Side-chain changes in a minibinder for 4-hydroxybenzoyl-CoA thioesterase

A tyrosine, the only aromatic residue in the site considered here, lies at the end of an accessible β-strand in bacterial 4-hydroxybenzoyl-CoA thioesterase. This enzyme is the target for a 64-residue minibinder. All complexes described below are computer models, and the binding outcomes are predicted from them rather than measured.

Target sequence: MKEFTTTIKVRSYECDIYGHVNNAVYLQYCEAARVEFLETMGYDLQKLKELNILLPIVRIEIDYKRPLFMNELIEVTVKWTGRRKSSAYFEQQIRKLPDGELAAKAKVTWVCTDLKGRPQPIPHLLLDAVKKHFGPVPEQFD

Starting binder: MSFKIRIRIHIYMDKNGNIWALYKLYLKKEGEEPKSFEAEFKAKDPDDVTGFVKAAKEFEKKLQ

Folding the sequences together gives this model.
């Protein structure tokens, strides 16, 4: 299973008066990377919505290891690590560039739903797209 | 130096078709008792993520 990676530059408006990135903003970096991951496979959230597919997040666990500062370049990763019928499990890391120091590690759970938020099976079109670009997703991840 | 935040989100629709997200946040810092917080926000749709940042910021404020 290949890992998706993107680079983000930390902006001044993401930081407190001491120049530290607000901890909540780490979640936004992770989201941006997940959206880009989908785009790599030919999807965006609007396109999926038109297909009666939403990907709400129902759980995030994030370990904050190191602070991030204004103007740093960071690498954010996305790896689809497992799934059930409707649930998708992702791991994400935020690393400082160029040295690669780990700033945060997250575990994220998506649930595939219809437009009313009712769980539905992950569509084969998504499973096929991820298999083509990154490899097969392990099933029945416990 | 390090700490963990765990967020669980319960998404539901009320009788009028409004979508809600209930955020349950848990903070664990090394050597400290875990702390928790709940907040509920109206969502535009089930994948509306704006509530994550709001809930995290409210959580930090209420634990100070």
């Amino acid at each position: 299973m290949k890992e998706f990676t993107t680079t983000i530059k930390v902006r001044s408006y993401e930081c407190d008066i001491y120049g530290h990135v607000n901890n909540a903003v780490y979640l936004q970096y992770c989201e941006a990377a997940r959206v880009e991951f989908l785009e790599t496979m030919g999807y965006d959230l609007q396109k999926l919505k038109e297909l009666n597919i939403l990907l709400p997040i129902v759980r995030i666990e994030i370990d904050y290891k190191r602070p991030l500062f204004m103007n740093e370049l960071i690498e954010v990763t996305v790896k689809w690590t497992g799934r059930r019928k409707s649930s998708a499990y992702f791991e994400q890391q935020i690393r400082k560039l160029p040295d690669g120091e780990l700033a945060a590690k997250a575990k994220v759970t998506w649930v595939c739903t219809d437009l009313k938020g009712r769980p539905q099976p992950i569509p084969h079109l998504l499973l096929d797209a991820v298999k083509k670009h990154f490899g097969p997703v392990p099933e029945q991840f416990d | 130096m390090s700490f963990k935040i765990r967020i669980r989100i319960h998404i539901y629709m009320d009788k009028n078709g409004n979508i809600w997200a209930l955020y349950k946040l848990y903070l664990k810092k090394e050597g400290e008792e875990p702390k928790s917080f709940e907040a509920e926000f109206k969502a535009k749709d089930p994948d509306d993520v704006t509530g994550f940042v709001k809930a995290a910021k409210e959580f930090e404020k209420k634990l100070q």

The binder's first strand pairs with the target through backbone hydrogen bonds, running from binder Phe3, Ile5, Ile7 and Ile9 to target Tyr64, Ile62, Ile60 and Val58, respectively. Its first helix lies against target Ala24, Gln28 and Glu31, and the loop before that helix meets target Leu54 and Pro56. Each mutant is made from, and compared with, the working design, meaning the best sequence so far.

The mutant I7L/V53L has reduced predicted binding. In the starting binder, strand residue Ile7 pairs with target Ile60, while helix residue Val53 rests against target Gln28. Both changes replace a β-branched side chain with leucine, which may fit differently, but the mutant cannot be placed reliably on the target and neither change can be blamed alone.

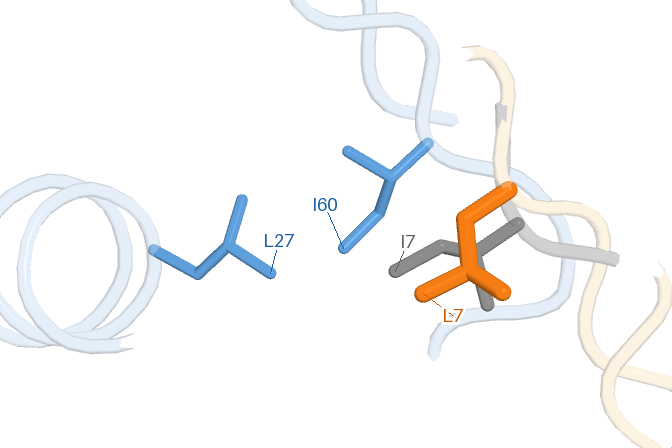
The I7L change near target Leu27 and Ile60, with the old side chain in gray, the new one in orange and target residues in blue. Throughout, dashed lines are the polar contacts of just the one model drawn; the discussion ignores those that don't recur across predictions.

Predicted binding is also reduced by P46I. The binder's loop proline originally nestles against target Leu54, Pro56 and Gly117. No dependable arrangement emerges for the isoleucine version, so its contacts are unknown. Proline restricts the backbone, and it may hold this loop in a shape that suits the target.

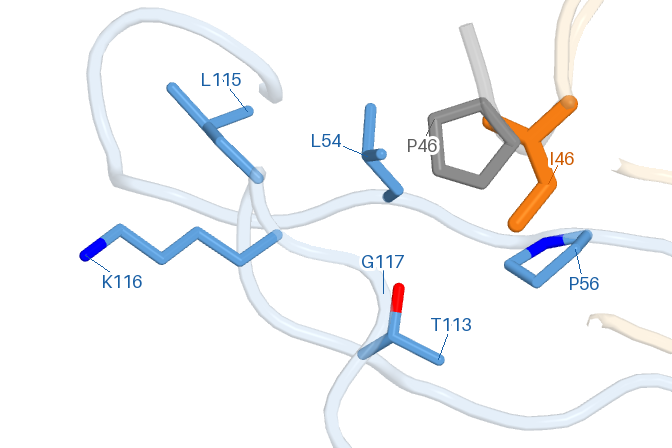
The P46I change, with target residues including Leu54, Pro56 and Gly117.

With I5L, predicted binding is improved. Binder Leu5 keeps the backbone hydrogen bond to target Ile62 and the contact with target Tyr64, and now packs against Ile62 as well. Moving the branch one carbon outward plausibly lets it reach both nonpolar neighbors. Although binder Ile11 loses its contact with target Pro56, this mutant becomes the working design.

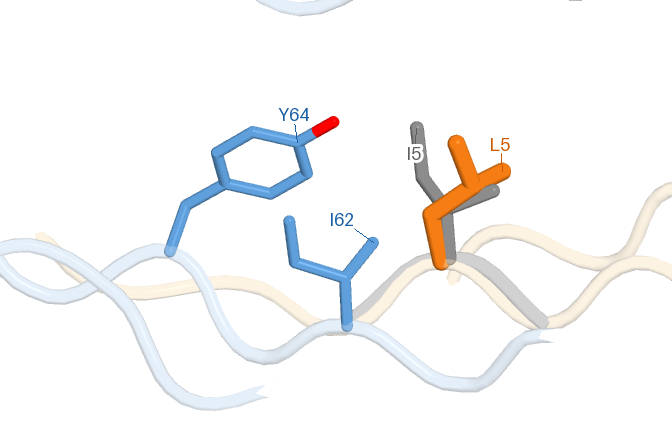
The I5L change beside target Ile62 and Tyr64.

At the same position, L5G leaves predicted binding greatly reduced, and the model settles on no trustworthy complex. Glycine has no side chain to lay against target Ile62 and Tyr64. Its flexibility probably also destabilizes the strand that presents the binder's backbone for pairing.

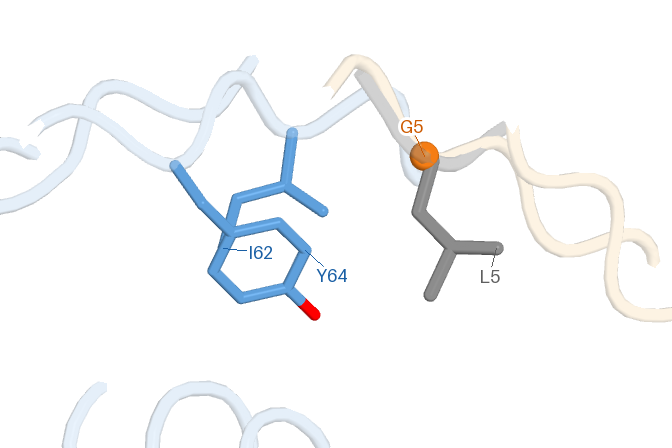
The L5G change beside target Ile62 and Tyr64.

The double mutant R6H/I9F shows sharply reduced predicted binding. In the working design, binder Arg6 forms a salt bridge with target Glu61, and binder Ile9 packs against target Ile57 and Val58. A mostly neutral histidine would be expected to give up the bridge, and phenylalanine may be too bulky for its site. These remain guesses, since the changes come together and the mutant's placement is uncertain.

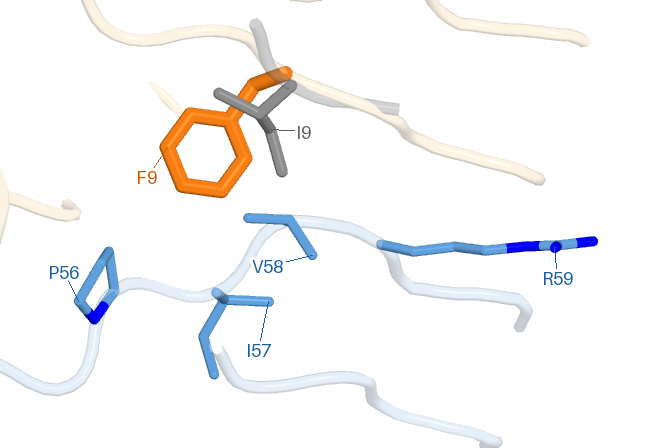
The I9F change alongside target Pro56, Ile57, Val58 and Arg59.

F52L, in the binder's first helix, gives greatly improved predicted binding. The phenylalanine touches target Ile57 and Ile60, whereas the leucine keeps Ile60 and exchanges Ile57 for Leu27 on the target helix. A smaller, more adaptable aliphatic group seems to fit between the target's helix and strand better than a flat ring. Leu52 joins Leu5 in the working design.

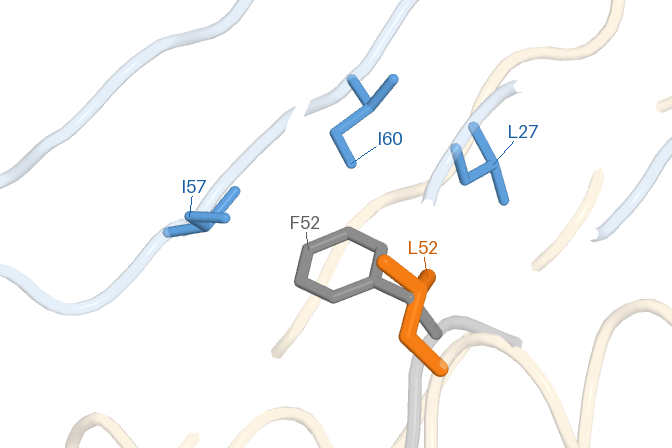
The F52L change among target Leu27, Ile57 and Ile60.

After S2F, predicted binding is essentially unchanged. Binder Ser2, in the loop preceding the first strand, touches target Lys65, and phenylalanine reaches target Asp63 too. A ring laid against charged surface residues near a chain end probably contributes little, and the serine stays.

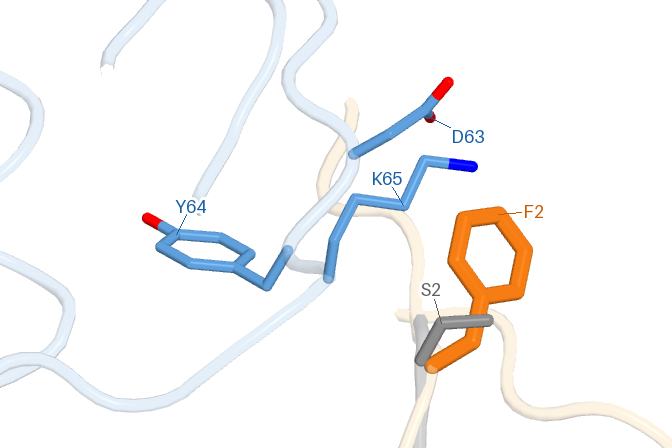
The S2F change near target Asp63, Tyr64 and Lys65.

The L52E mutant has reduced predicted binding. Binder Glu52 still meets target Leu27 but no longer packs against target Ile60, and a contact gained between binder Val49 and target Glu31 does not compensate. The likely cost is lost packing, together with a carboxylate placed among hydrocarbon side chains.

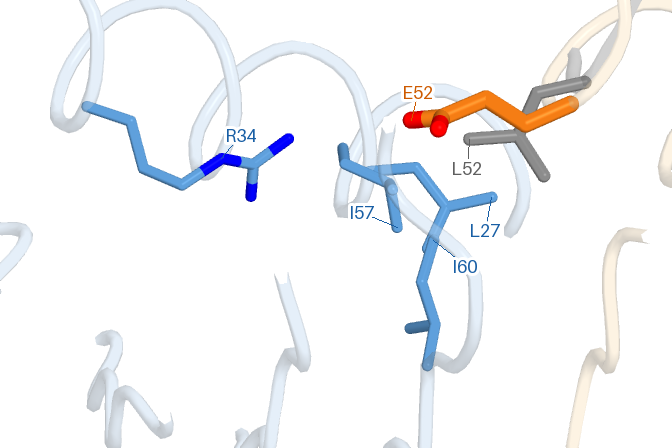
The L52E change with target Leu27, Arg34, Ile57 and Ile60.

For I7T/K57E, predicted binding is greatly reduced. Binder Ile7 packs against target Leu27 and Ile60 in the working design, but the smaller, polar threonine retains only the backbone bond to Ile60. On the binder helix, Glu57 merely grazes target Ala24, where the lysine rested. Binder Ser2, Leu5 and Pro46 also lose contact with target Lys65, Tyr64 and Gly117, respectively, though binder Val49 gains target Glu31. Lost nonpolar packing at position 7 is a plausible cause, but it cannot be separated from the charge reversal.

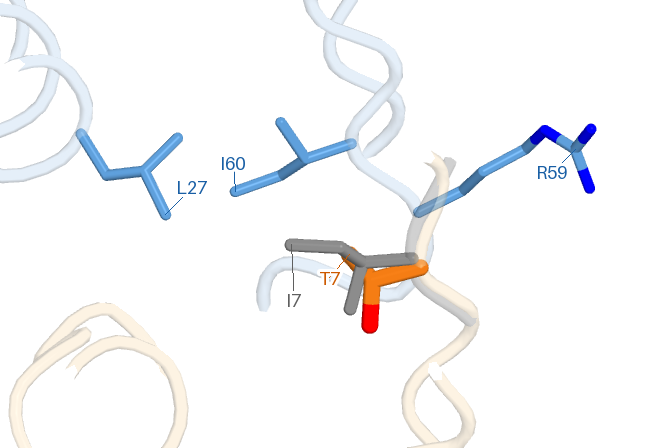
The I7T change near target Leu27, Arg59 and Ile60.

Combining changes in strand and helix, F3W/L52F results in much reduced predicted binding. Binder Trp3 preserves the backbone bond and packing with target Tyr64 and adds a contact with target Asn23. The restored Phe52 touches target Leu27 but misses Ile60. Given the earlier advantage of leucine there, the reversion probably explains much of the loss, while the effect of tryptophan alone is unknown.

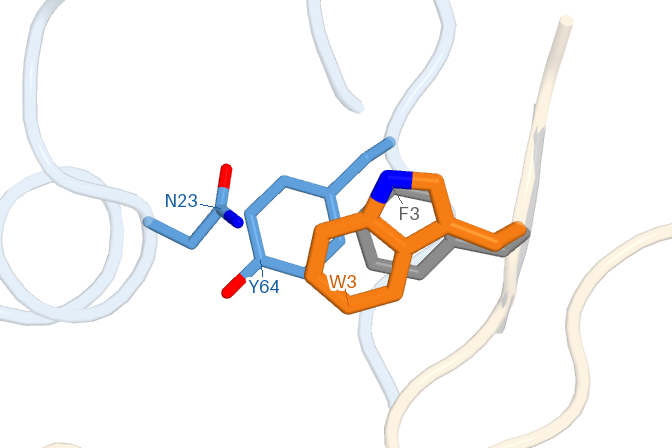
The F3W change beside target Asn23 and Tyr64.

R8I leaves predicted binding about unchanged. Binder Arg8, on the pairing strand, sits close to the like charge of target Arg59. Isoleucine replaces that unfavorable pairing with simple packing, and binder Ile11 regains target Pro56. The contacts do not explain why no benefit follows, and the change is not kept.

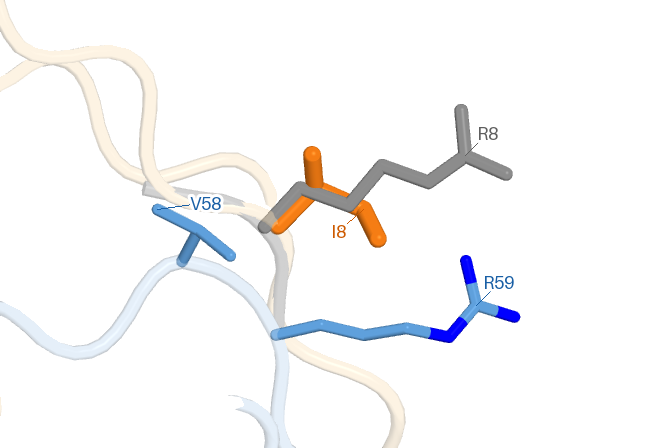
The R8I change next to target Val58 and Arg59.

Predicted binding is reduced in the F3E mutant. Binder Phe3 both packs against target Tyr64 and pairs with its backbone, whereas glutamate hardly reaches it. Binder Ser2 also parts from target Lys65. This suggests that the aromatic side chain helps hold down this end of the strand.

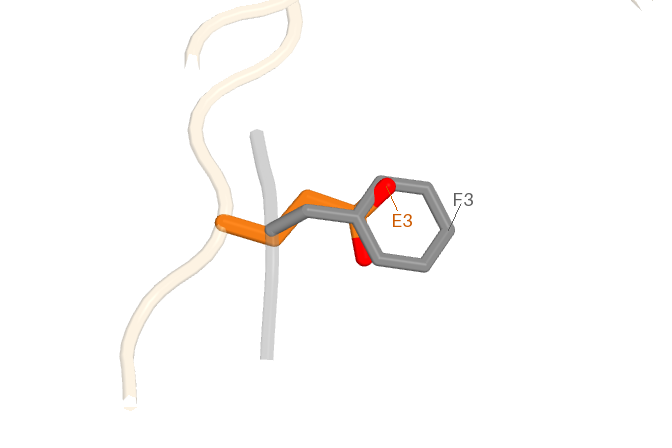
The F3E change, with the old binder superimposed on the new pose and no target residue near enough to draw.

Further along the strand, I9H gives reduced predicted binding. Like isoleucine, binder His9 packs against target Ile57 and Val58 and pairs with the Val58 backbone. It even adds a hydrogen bond to the backbone of Ile57, while binder Glu60 gains one to target Asn23. The contacts alone do not account for the result, though partly burying a polar ring may cost more than the new bonds return.

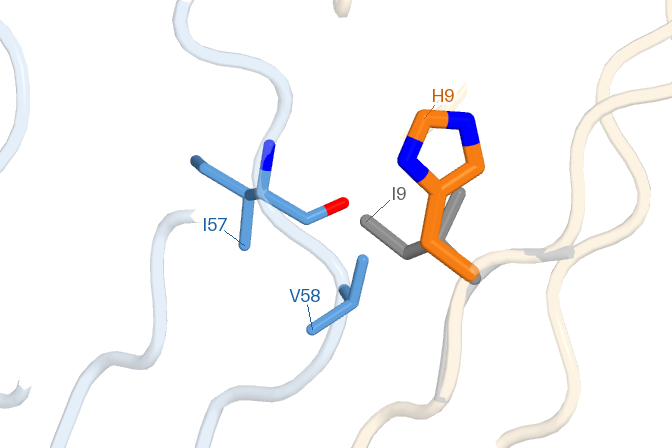
The I9H change beside target Ile57 and Val58.

With L5Y, predicted binding is strongly reduced. The binder shifts so that its Tyr5 pairs with target Tyr64 instead of Ile62 and touches target Asn23. Binder Ile7 takes over the bond to Ile62, and binder Arg6 forms a salt bridge with target Asp63, while binder Phe3 and Ser2 lose their partners. The strand has in effect slipped by two residues, perhaps because tyrosine cannot fit where leucine does.

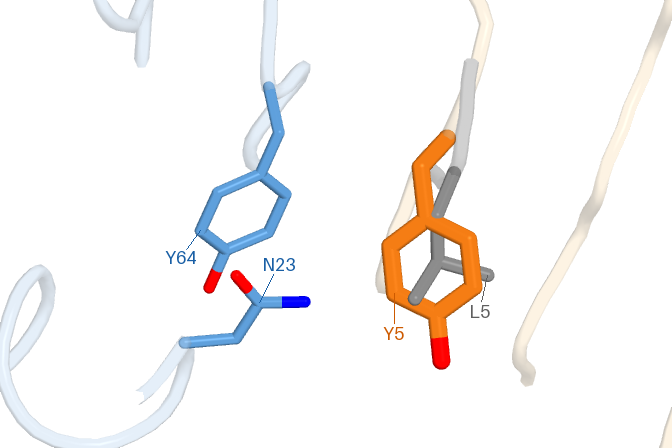
The L5Y change near target Asn23 and Tyr64, with the old binder superimposed on the new pose.

In the I9V mutant, predicted binding is effectively unchanged. Binder Val9 keeps the packing against target Ile57 and Val58, along with the backbone bond to Val58. A compact, β-branched side chain appears sufficient here, with or without the extra carbon. The working design retains Ile9.

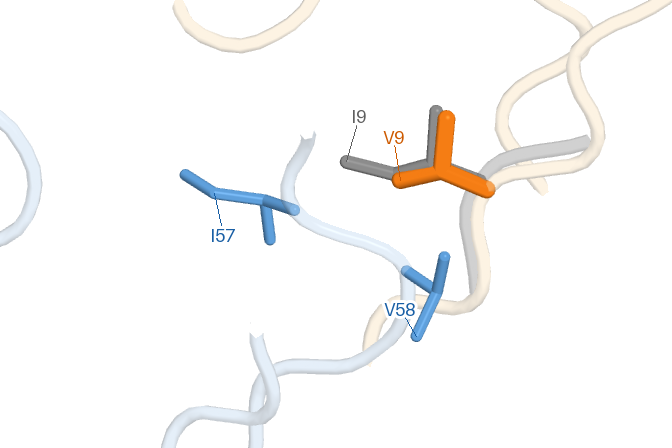
The I9V change beside target Ile57 and Val58.

The pair R8D/V49N yields improved predicted binding. Binder Asp8 forms a salt bridge with target Arg59, turning a likely repulsion into an attraction. Binder Val49 only brushes target Glu31 and Ile57, whereas Asn49 hydrogen-bonds to Glu31. Elsewhere, binder Glu60 gains a hydrogen bond to the backbone of target Ala24, and binder Arg6 loses its salt bridge with target Glu61. Either change or both may be responsible, and they are carried forward together.

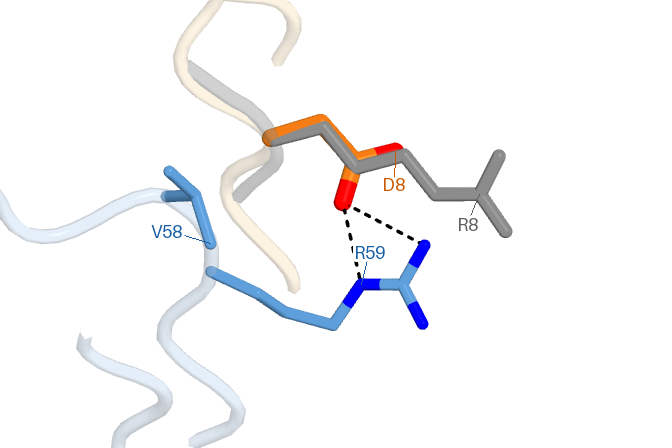
The R8D change next to target Val58 and Arg59.

The best design of the series is therefore I5L/R8D/V49N/F52L. Its predicted binding is greatly improved over that of the starting binder, and its interface is modelled with confidence.

Final binder: MSFKLRIDIHIYMDKNGNIWALYKLYLKKEGEEPKSFEAEFKAKDPDDNTGLVKAAKEFEKKLQ

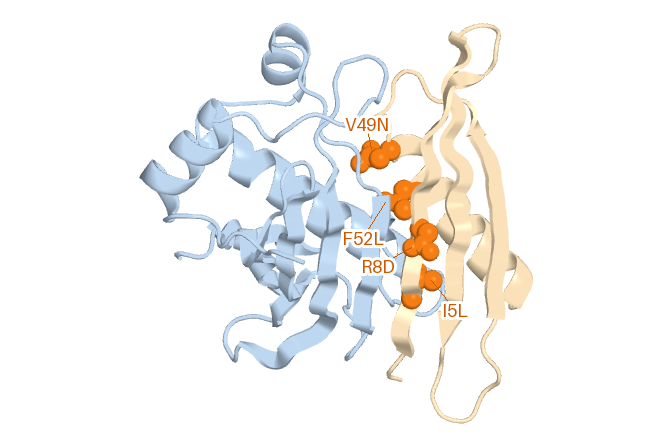
The whole final complex, with the target in pale blue, the binder in pale orange and side chains that differ from the start as orange spheres.

For this target, the predictions favor a binder strand whose positions 3, 5, 7 and 9 pair with target Tyr64, Ile62, Ile60 and Val58 while presenting nonpolar side chains of the appropriate size. Phenylalanine suits position 3, leucine position 5, and isoleucine or valine position 9. Isoleucine is the safest choice at 7, although its replacements appear only in double mutants. On the binder helix, leucine at 52, lying between target Leu27 and Ile60, gives the largest predicted gain, and proline is preferred to isoleucine at loop position 46. Around this core, the models favor aspartate at binder position 8 together with asparagine at 49, facing target Arg59 and Glu31.

The predictions argue against glutamate at binder positions 3 and 52, glycine or tyrosine at 5, histidine and possibly phenylalanine at 9, and phenylalanine at 52. Extra contacts, as at binder position 2, need not help. What they favor is a closely fitted nonpolar core that keeps the strand in register, bordered by polar groups that complement the target's charges.